User: How does this starting design, a 66-residue minibinder, sit on its target, a type 11 methyltransferase from Nocardia?

Starting design: MDYLEIQISWDEDEGKWRVDFFFRDENGKILKWASVTLEDPDLTPDDDPAEVFDRHFDELREYRDI

Target: MAATDWALKQCRRRNLHILDLGSGTGKLTANLVAIGARVTAVEPDEWMRATLADQYPQVVVKAGSAEAIPLPDNSMDAVLIGQAFHLFDRDRALSEVARVLRPGGTCAALWNQHDTIVPWVSGLHQVVPFLAEDSEEQRLPAHESFTSVEHAGFAQACPCTVTSLTGMIGTHAVVRAVSQREREALLNSVSEYLREAPALRGETFDFPLVTEVFRCTLRV

This is the structural model for those sequences.
Amino acid sequence: MAATDWALKQCRRRNLHILDLGSGTGKLTANLVAIGARVTAVEPDEWMRATLADQYPQVVVKAGSAEAIPLPDNSMDAVLIGQAFHLFDRDRALSEVARVLRPGGTCAALWNQHDTIVPWVSGLHQVVPFLAEDSEEQRLPAHESFTSVEHAGFAQACPCTVTSLTGMIGTHAVVRAVSQREREALLNSVSEYLREAPALRGETFDFPLVTEVFRCTLRV
Amino acid sequence: MDYLEIQISWDEDEGKWRVDFFFRDENGKILKWASVTLEDPDLTPDDDPAEVFDRHFDELREYRDI
């Protein structure tokens, strides 16, 4: 919520029409609906579109890509991109975003990151090295059509247990690609680490996250 | 209570001044932050940070309540 509010803070209109670009199953869409925005979602995957449309019948859901957005010129007040921009052809996507935005419209990209300043989270990344994702690609680059990129971060937490966090790690593509024996050994190491971490007290604990937002404005 | 920490520095990689805003609780935990790169071709790394901040005050004051 705070990250989304900040992303949209410079929008000048009261009745915002927002594009959720690369919407997936609608995690960002839910936040945009909750603030009362008019939302259009663009997602290439048919299953993801169907899932989103089922949950949010008021949202216009379109098939398309970031490199060929199926929307008219100058039609959107803002384009928000949740957990997806690193998957796009960056220059082509930003040119299309510039095309669909109204003059002075906002482009923002958002990622949820593990808060590795917290020592037990950093330690977890040492037990499971693939959790240390390369964040250099998870940013919004400079583009001639846009103002300089502003960057902000918003601390948040996800309540979890040893079991739920271990299970979440178990859904990772790297974990699913290895043998059952290797997967069980890895997940046992995760569980053991979490049970023995001195900072984690009680059956439930917070997994610290940071939502990072990169925001720029279409030049007039 | 909660407080705002402002850091002003020259970013060697960008060749520009950067202002970082850290919002902390009373224990020093960062609750949120923002980073602003100043677009001012007349600035150099030898400029006084206080004067840099003052020159861009109108832009920077917006970050006091993000």

Advisor: The binder's third strand pairs with a target strand: Leu31, Trp33 and Ser35 make backbone hydrogen bonds to target Ala155, Gly153 and His151. The binder's helix reaches target Glu150, and its tail meets target Trp6 and Lys9. All structures and binding outcomes here are predictions, with no measurements behind them.

User: With that as the baseline, what does p.Lys32Ala/p.Trp33Phe do?

Advisor: Lys32 rests on target Phe154, while Trp33 covers target His151, Ala152, Gly153 and Glu212. Computed binding goes up, making this the baseline. Both smaller residues keep those contacts, except Glu212. Binder Glu62 gains a hydrogen bond to target Gln10, and Ile66 leaves target Trp6. The extra bulk seems unnecessary, though neither substitution is tested alone.

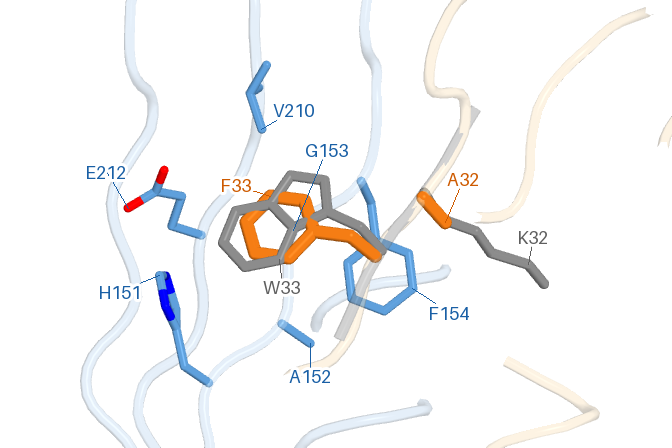
Substitutions p.Lys32Ala/p.Trp33Phe, with old side chains gray, new ones orange and target residues, including His151 and Phe154, blue. Each close-up shows one of several predicted models, with close polar atoms joined by dashes; only those that persist from model to model count as bonds in the text.

User: And p.Ala34Leu/p.Glu62Gln?

Advisor: Ala34 touches target Ala152; Glu62 bonds to target Gln10 but lies near the target's negative Glu150. Predicted affinity is higher, and both are kept. Leu34 reaches target Trp6, Gln62 has no persistent contact here, and Ile66 settles against target Trp6 and Phe154. Added nonpolar contact and reduced repulsion could each contribute.

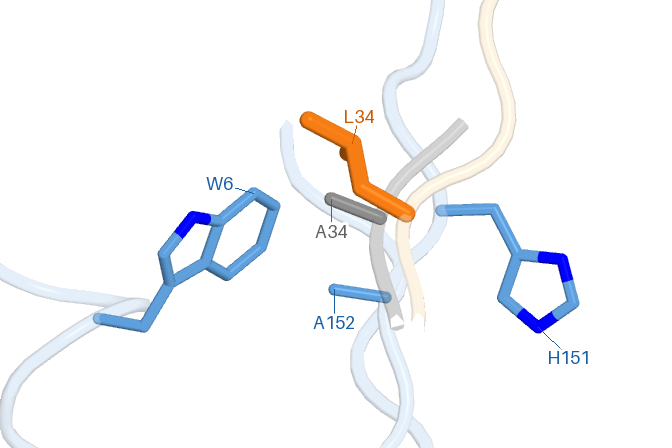
The p.Ala34Leu site with target Trp6, His151 and Ala152.

User: What about p.Ile30Val/p.Leu34Val?

Advisor: Loop residue Ile30 grazes target Ala155, and Leu34 leans on target Trp6. Predicted binding is much stronger, giving a new baseline. Both valines preserve those contacts, and binder Tyr63 now lies against target Glu150. Valine's preference for strands may steady the pairing at 34, but position 30 could share the credit.

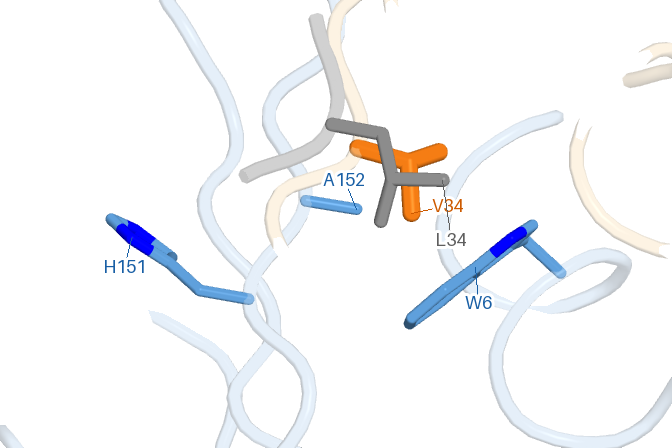
Target Trp6, His151 and Ala152 around p.Leu34Val.

User: How does p.Leu38Ile fare?

Advisor: Leu38, in the third strand, has no lasting target contact. This design is superior by the score and is carried forward. Ile38 has none either, so contacts don't explain the gain.

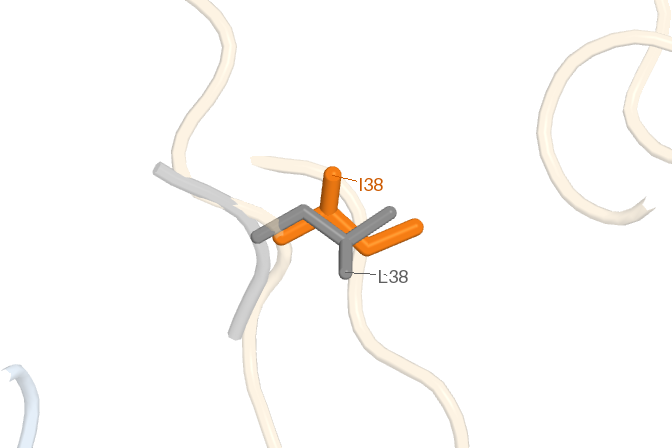
The p.Leu38Ile site, with no target residue near enough to draw.

User: What happens with p.Glu39Val/p.Tyr63Val?

Advisor: Loop residue Glu39 touches and hydrogen-bonds to target Ser148, as helix residue Tyr63 does with target Glu150. Computed binding goes down sharply, so the baseline stays. The valines only skim those partners, and binder Val34 and Val36 lose target Trp6 and Glu150. Lost hydrogen bonds and looser packing probably both matter.

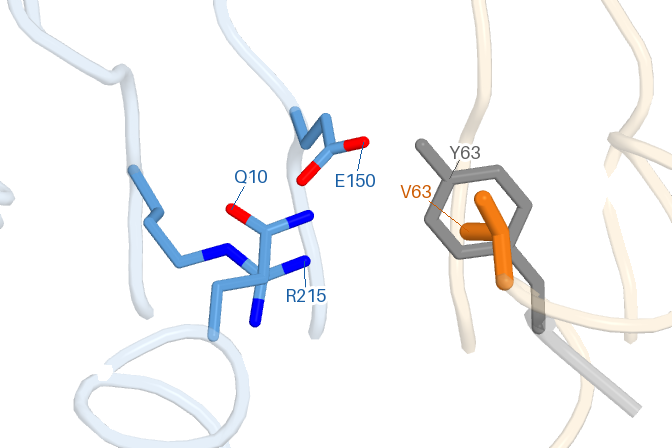
Substitution p.Tyr63Val beside target Gln10, Glu150 and Arg215.

User: And p.Met1Ser/p.Asp20Asn/p.Glu39Asp?

Advisor: Of terminal Met1, second-strand Asp20 and Glu39, only Glu39 steadily contacts the target, at Ser148. Predicted affinity is higher, and all three join the baseline. The shorter Asp39 keeps the hydrogen bond, while Ser1 and Asn20 find no steady partner. The contacts leave the cause unclear.

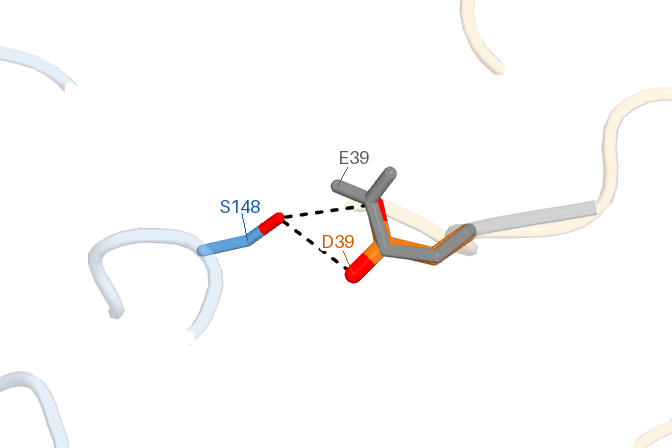
Substitution p.Glu39Asp next to target Ser148.

User: What comes of p.Ala32Pro/p.Ile66Met?

Advisor: Ala32 and Ile66 both lie against target Phe154. Predicted binding is far weaker, and neither is kept. Both replacements still touch Phe154, and Met66 adds target Trp6, but Leu31 trades its backbone bond to target Ala155 for packing contacts. Proline, rigid and lacking an amide hydrogen, plausibly distorts the strand.

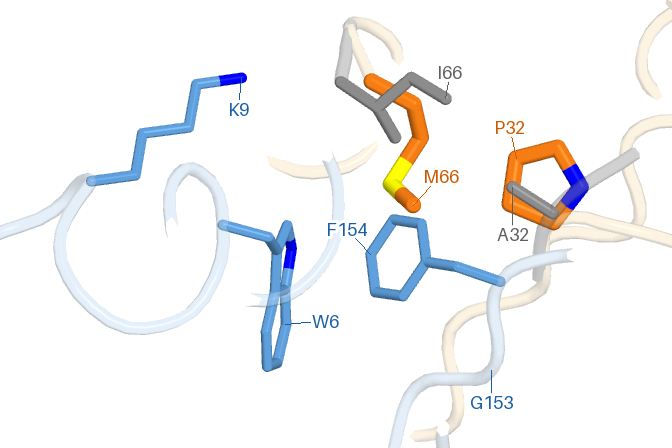
The p.Ala32Pro/p.Ile66Met sites with target Trp6 and Phe154.

User: What about p.Ser35Ala?

Advisor: Ser35 pairs through its backbone with target His151. The design is inferior by the score, so serine stays. Ala35 makes the same bond, leaving the loss unexplained by contacts; perhaps alanine suits a strand less well here.

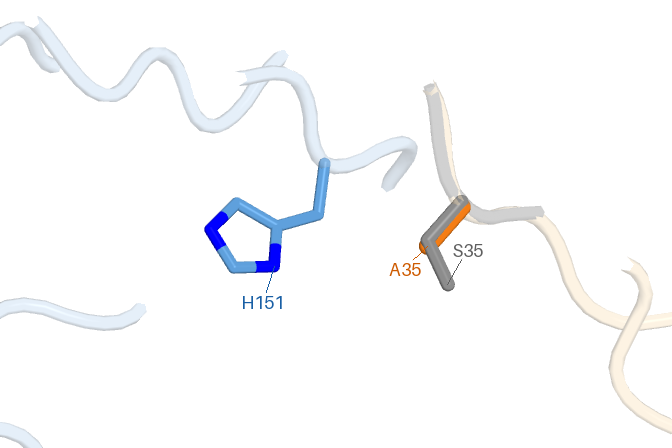
Substitution p.Ser35Ala opposite target His151.

User: And p.Leu31Gln/p.Tyr63Glu/p.Asp65Glu?

Advisor: Leu31 and tail residue Asp65 make backbone bonds to target Ala155 and Lys9, and Tyr63 engages target Glu150. Predicted affinity is much lower, and the baseline stands. Those backbone bonds survive. Glu63 hydrogen-bonds to target Trp6 and forms a salt bridge with target Arg215, but sits near Glu150. Binder Asp39 and Gln62 lose the baseline's bonds to target Ser148 and Gln10. Repulsion and the missing ring may outweigh the new interactions.

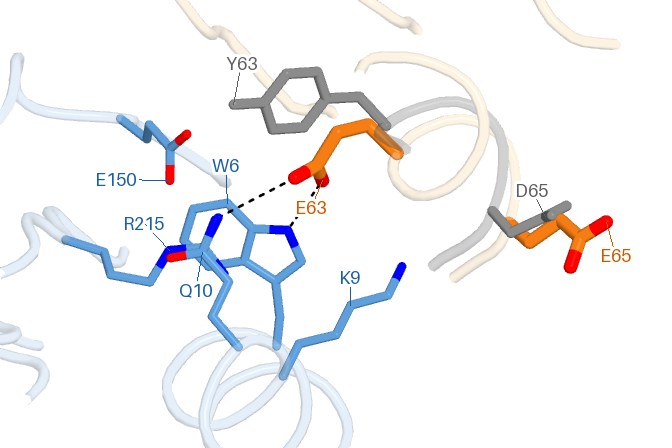
Substitutions p.Tyr63Glu/p.Asp65Glu among target Trp6, Lys9, Glu150 and Arg215.

User: How does p.Asp39Glu/p.Ile66Glu compare?

Advisor: Asp39 bonds to target Ser148, and Ile66 rests on target Phe154. Computed binding goes down steeply, so both are dropped. Glu39 holds the bond, but Glu66 hardly reaches target Trp6 or Phe154. A charge probably suits that aromatic patch poorly, though reverting position 39 may also cost something.

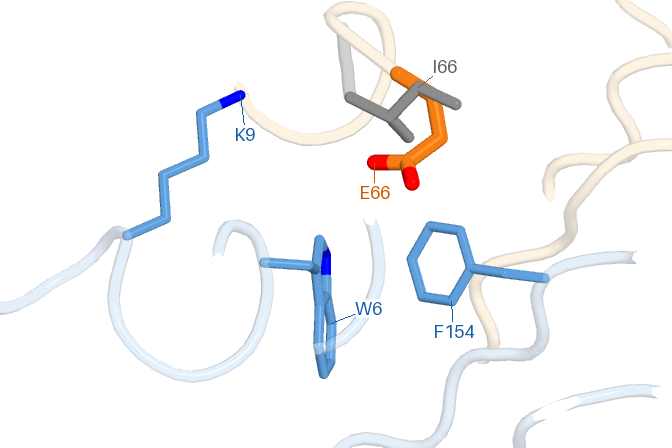
Target Trp6, Lys9 and Phe154 around p.Ile66Glu.

User: What does p.Leu31Ala/p.Phe33Tyr do?

Advisor: Leu31 pairs with target Ala155, and Phe33 covers target His151 through Gly153. Predicted binding is weaker, leaving the baseline in place. Those contacts persist, and Tyr33 adds hydrogen bonds to target His151 and Glu212. These may not repay stripping water from the hydroxyl, or Ala31 may support the strand less well.

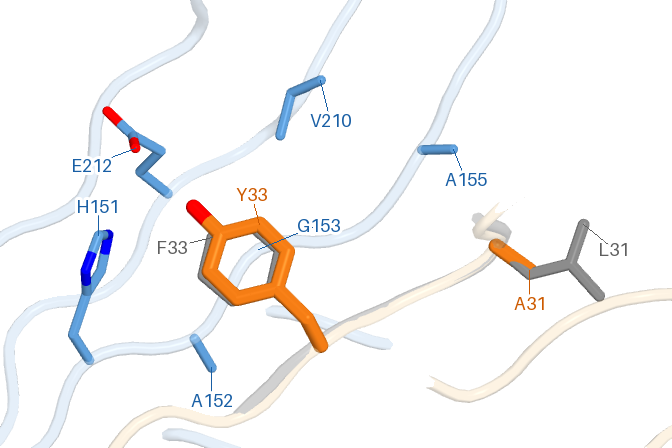
Substitutions p.Leu31Ala/p.Phe33Tyr with target His151, Ala155 and Glu212.

User: And p.Ala32Gly/p.Ser35Asn/p.Thr37Ser?

Advisor: Along the strand, Ala32 touches target Phe154, Ser35 pairs with target His151, and Thr37 brushes target Ser148. This design is far inferior by the score and is set aside. Asn35 and Ser37 keep those contacts, but Gly32 only grazes target Gly153 and Phe154. Losing the methyl group and loosening the strand are plausible causes.

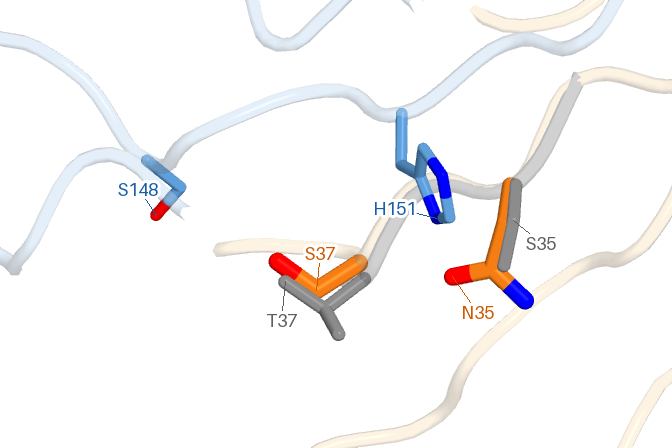
The p.Ser35Asn/p.Thr37Ser sites beside target Ser148 and His151.

User: What about p.Leu31Ile/p.Phe33Met?

Advisor: Leu31 bonds to target Ala155, while Phe33 spans target His151 through Gly153. Predicted affinity is lower, so neither is adopted. Backbone pairing holds, but Met33 misses His151. A flat ring may cover this stretch better than a flexible chain, although Ile31 could contribute.

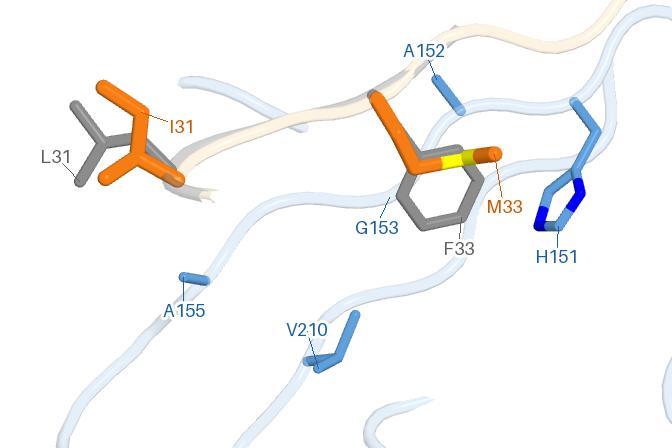
Substitutions p.Leu31Ile/p.Phe33Met facing target His151, Gly153 and Ala155.

User: And p.Leu31Phe/p.Tyr63Phe?

Advisor: Leu31 pairs with target Ala155; Tyr63 both touches and hydrogen-bonds to target Glu150. Computed binding is essentially unchanged, and the baseline is retained. Phe31 keeps the pairing, and Phe63 keeps the packing without the hydrogen bond. The ring seems to matter more than the hydroxyl, unless the substitutions offset each other.

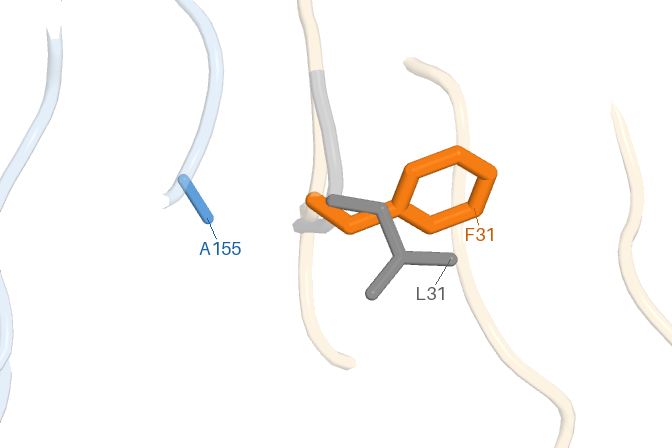
Substitution p.Leu31Phe near target Ala155.

User: What happens with p.Val34His/p.Ile66Leu?

Advisor: Val34 sits against target Trp6, and Ile66 against target Phe154. Predicted binding is much weaker, so both originals stay. His34 scarcely meets Trp6, and Leu66 gives up Phe154 while gaining a backbone bond to target Lys9. Binder Val36 and Tyr63 also stop packing against target Glu150. The larger, polar histidine and reshaped tail may unsettle the wider interface.

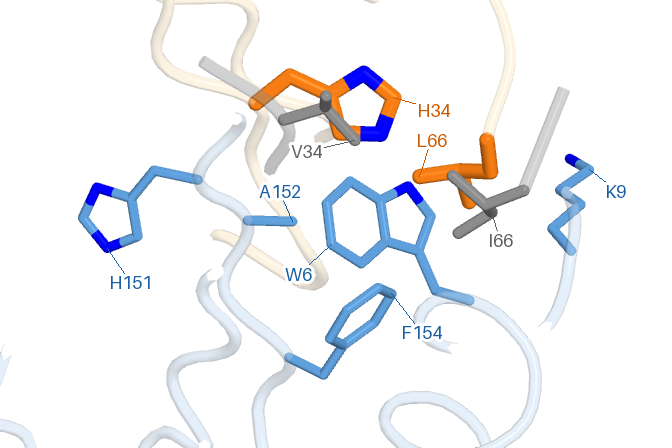
Substitutions p.Val34His/p.Ile66Leu with target Trp6, Lys9 and Phe154.

User: How does p.Ala32Ser/p.Tyr63Asn fare?

Advisor: Ala32 contacts target Phe154, and Tyr63 target Glu150. Predicted affinity is far lower, and the baseline holds. Ser32 still touches Phe154, but Asn63 has no stable target partner, and Gln62 loses target Gln10. Removing the ring is a likely cause, though serine's polarity may add to it.

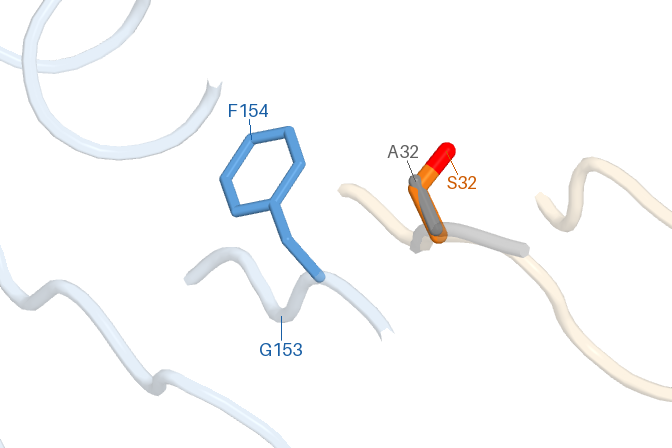
The p.Ala32Ser site with target Gly153 and Phe154.

User: Which design is best overall?

Advisor: It is the baseline carrying p.Met1Ser/p.Asp20Asn/p.Ile30Val/p.Lys32Ala/p.Trp33Phe/p.Ala34Val/p.Leu38Ile/p.Glu39Asp/p.Glu62Gln. Its predicted binding is far stronger than the starting design's, and its interface is modelled with confidence.

Final design: SDYLEIQISWDEDEGKWRVNFFFRDENGKVLAFVSVTIDDPDLTPDDDPAEVFDRHFDELRQYRDI

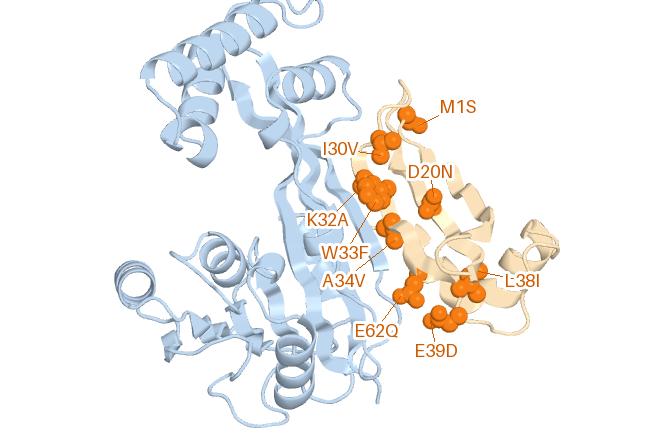
The whole final complex, with the target pale blue, the binder pale orange and side chains that differ from the start as orange spheres.

User: What does this target want from a binder?

Advisor: The predictions favor a strand whose backbone at 31, 33 and 35 pairs with target Ala155, Gly153 and His151. Along it, they favor small Ala32 against target Phe154, aromatic Phe33 over target His151 through Gly153, compact Val34 against target Trp6, serine over alanine at 35, and isoleucine over leucine at 38.

Around the strand, they favor a hydrogen-bonding Asp39 for target Ser148, neutral Gln62 for target Gln10, an aromatic ring at 63 against target Glu150, and nonpolar Ile66 on target Phe154.

They disfavor designs with proline or glycine at 32, histidine at 34, no ring at 63, or added negative charge near target Glu150 or Phe154. Most of these preferences are inferred from combined substitutions, so they are less certain for any single position.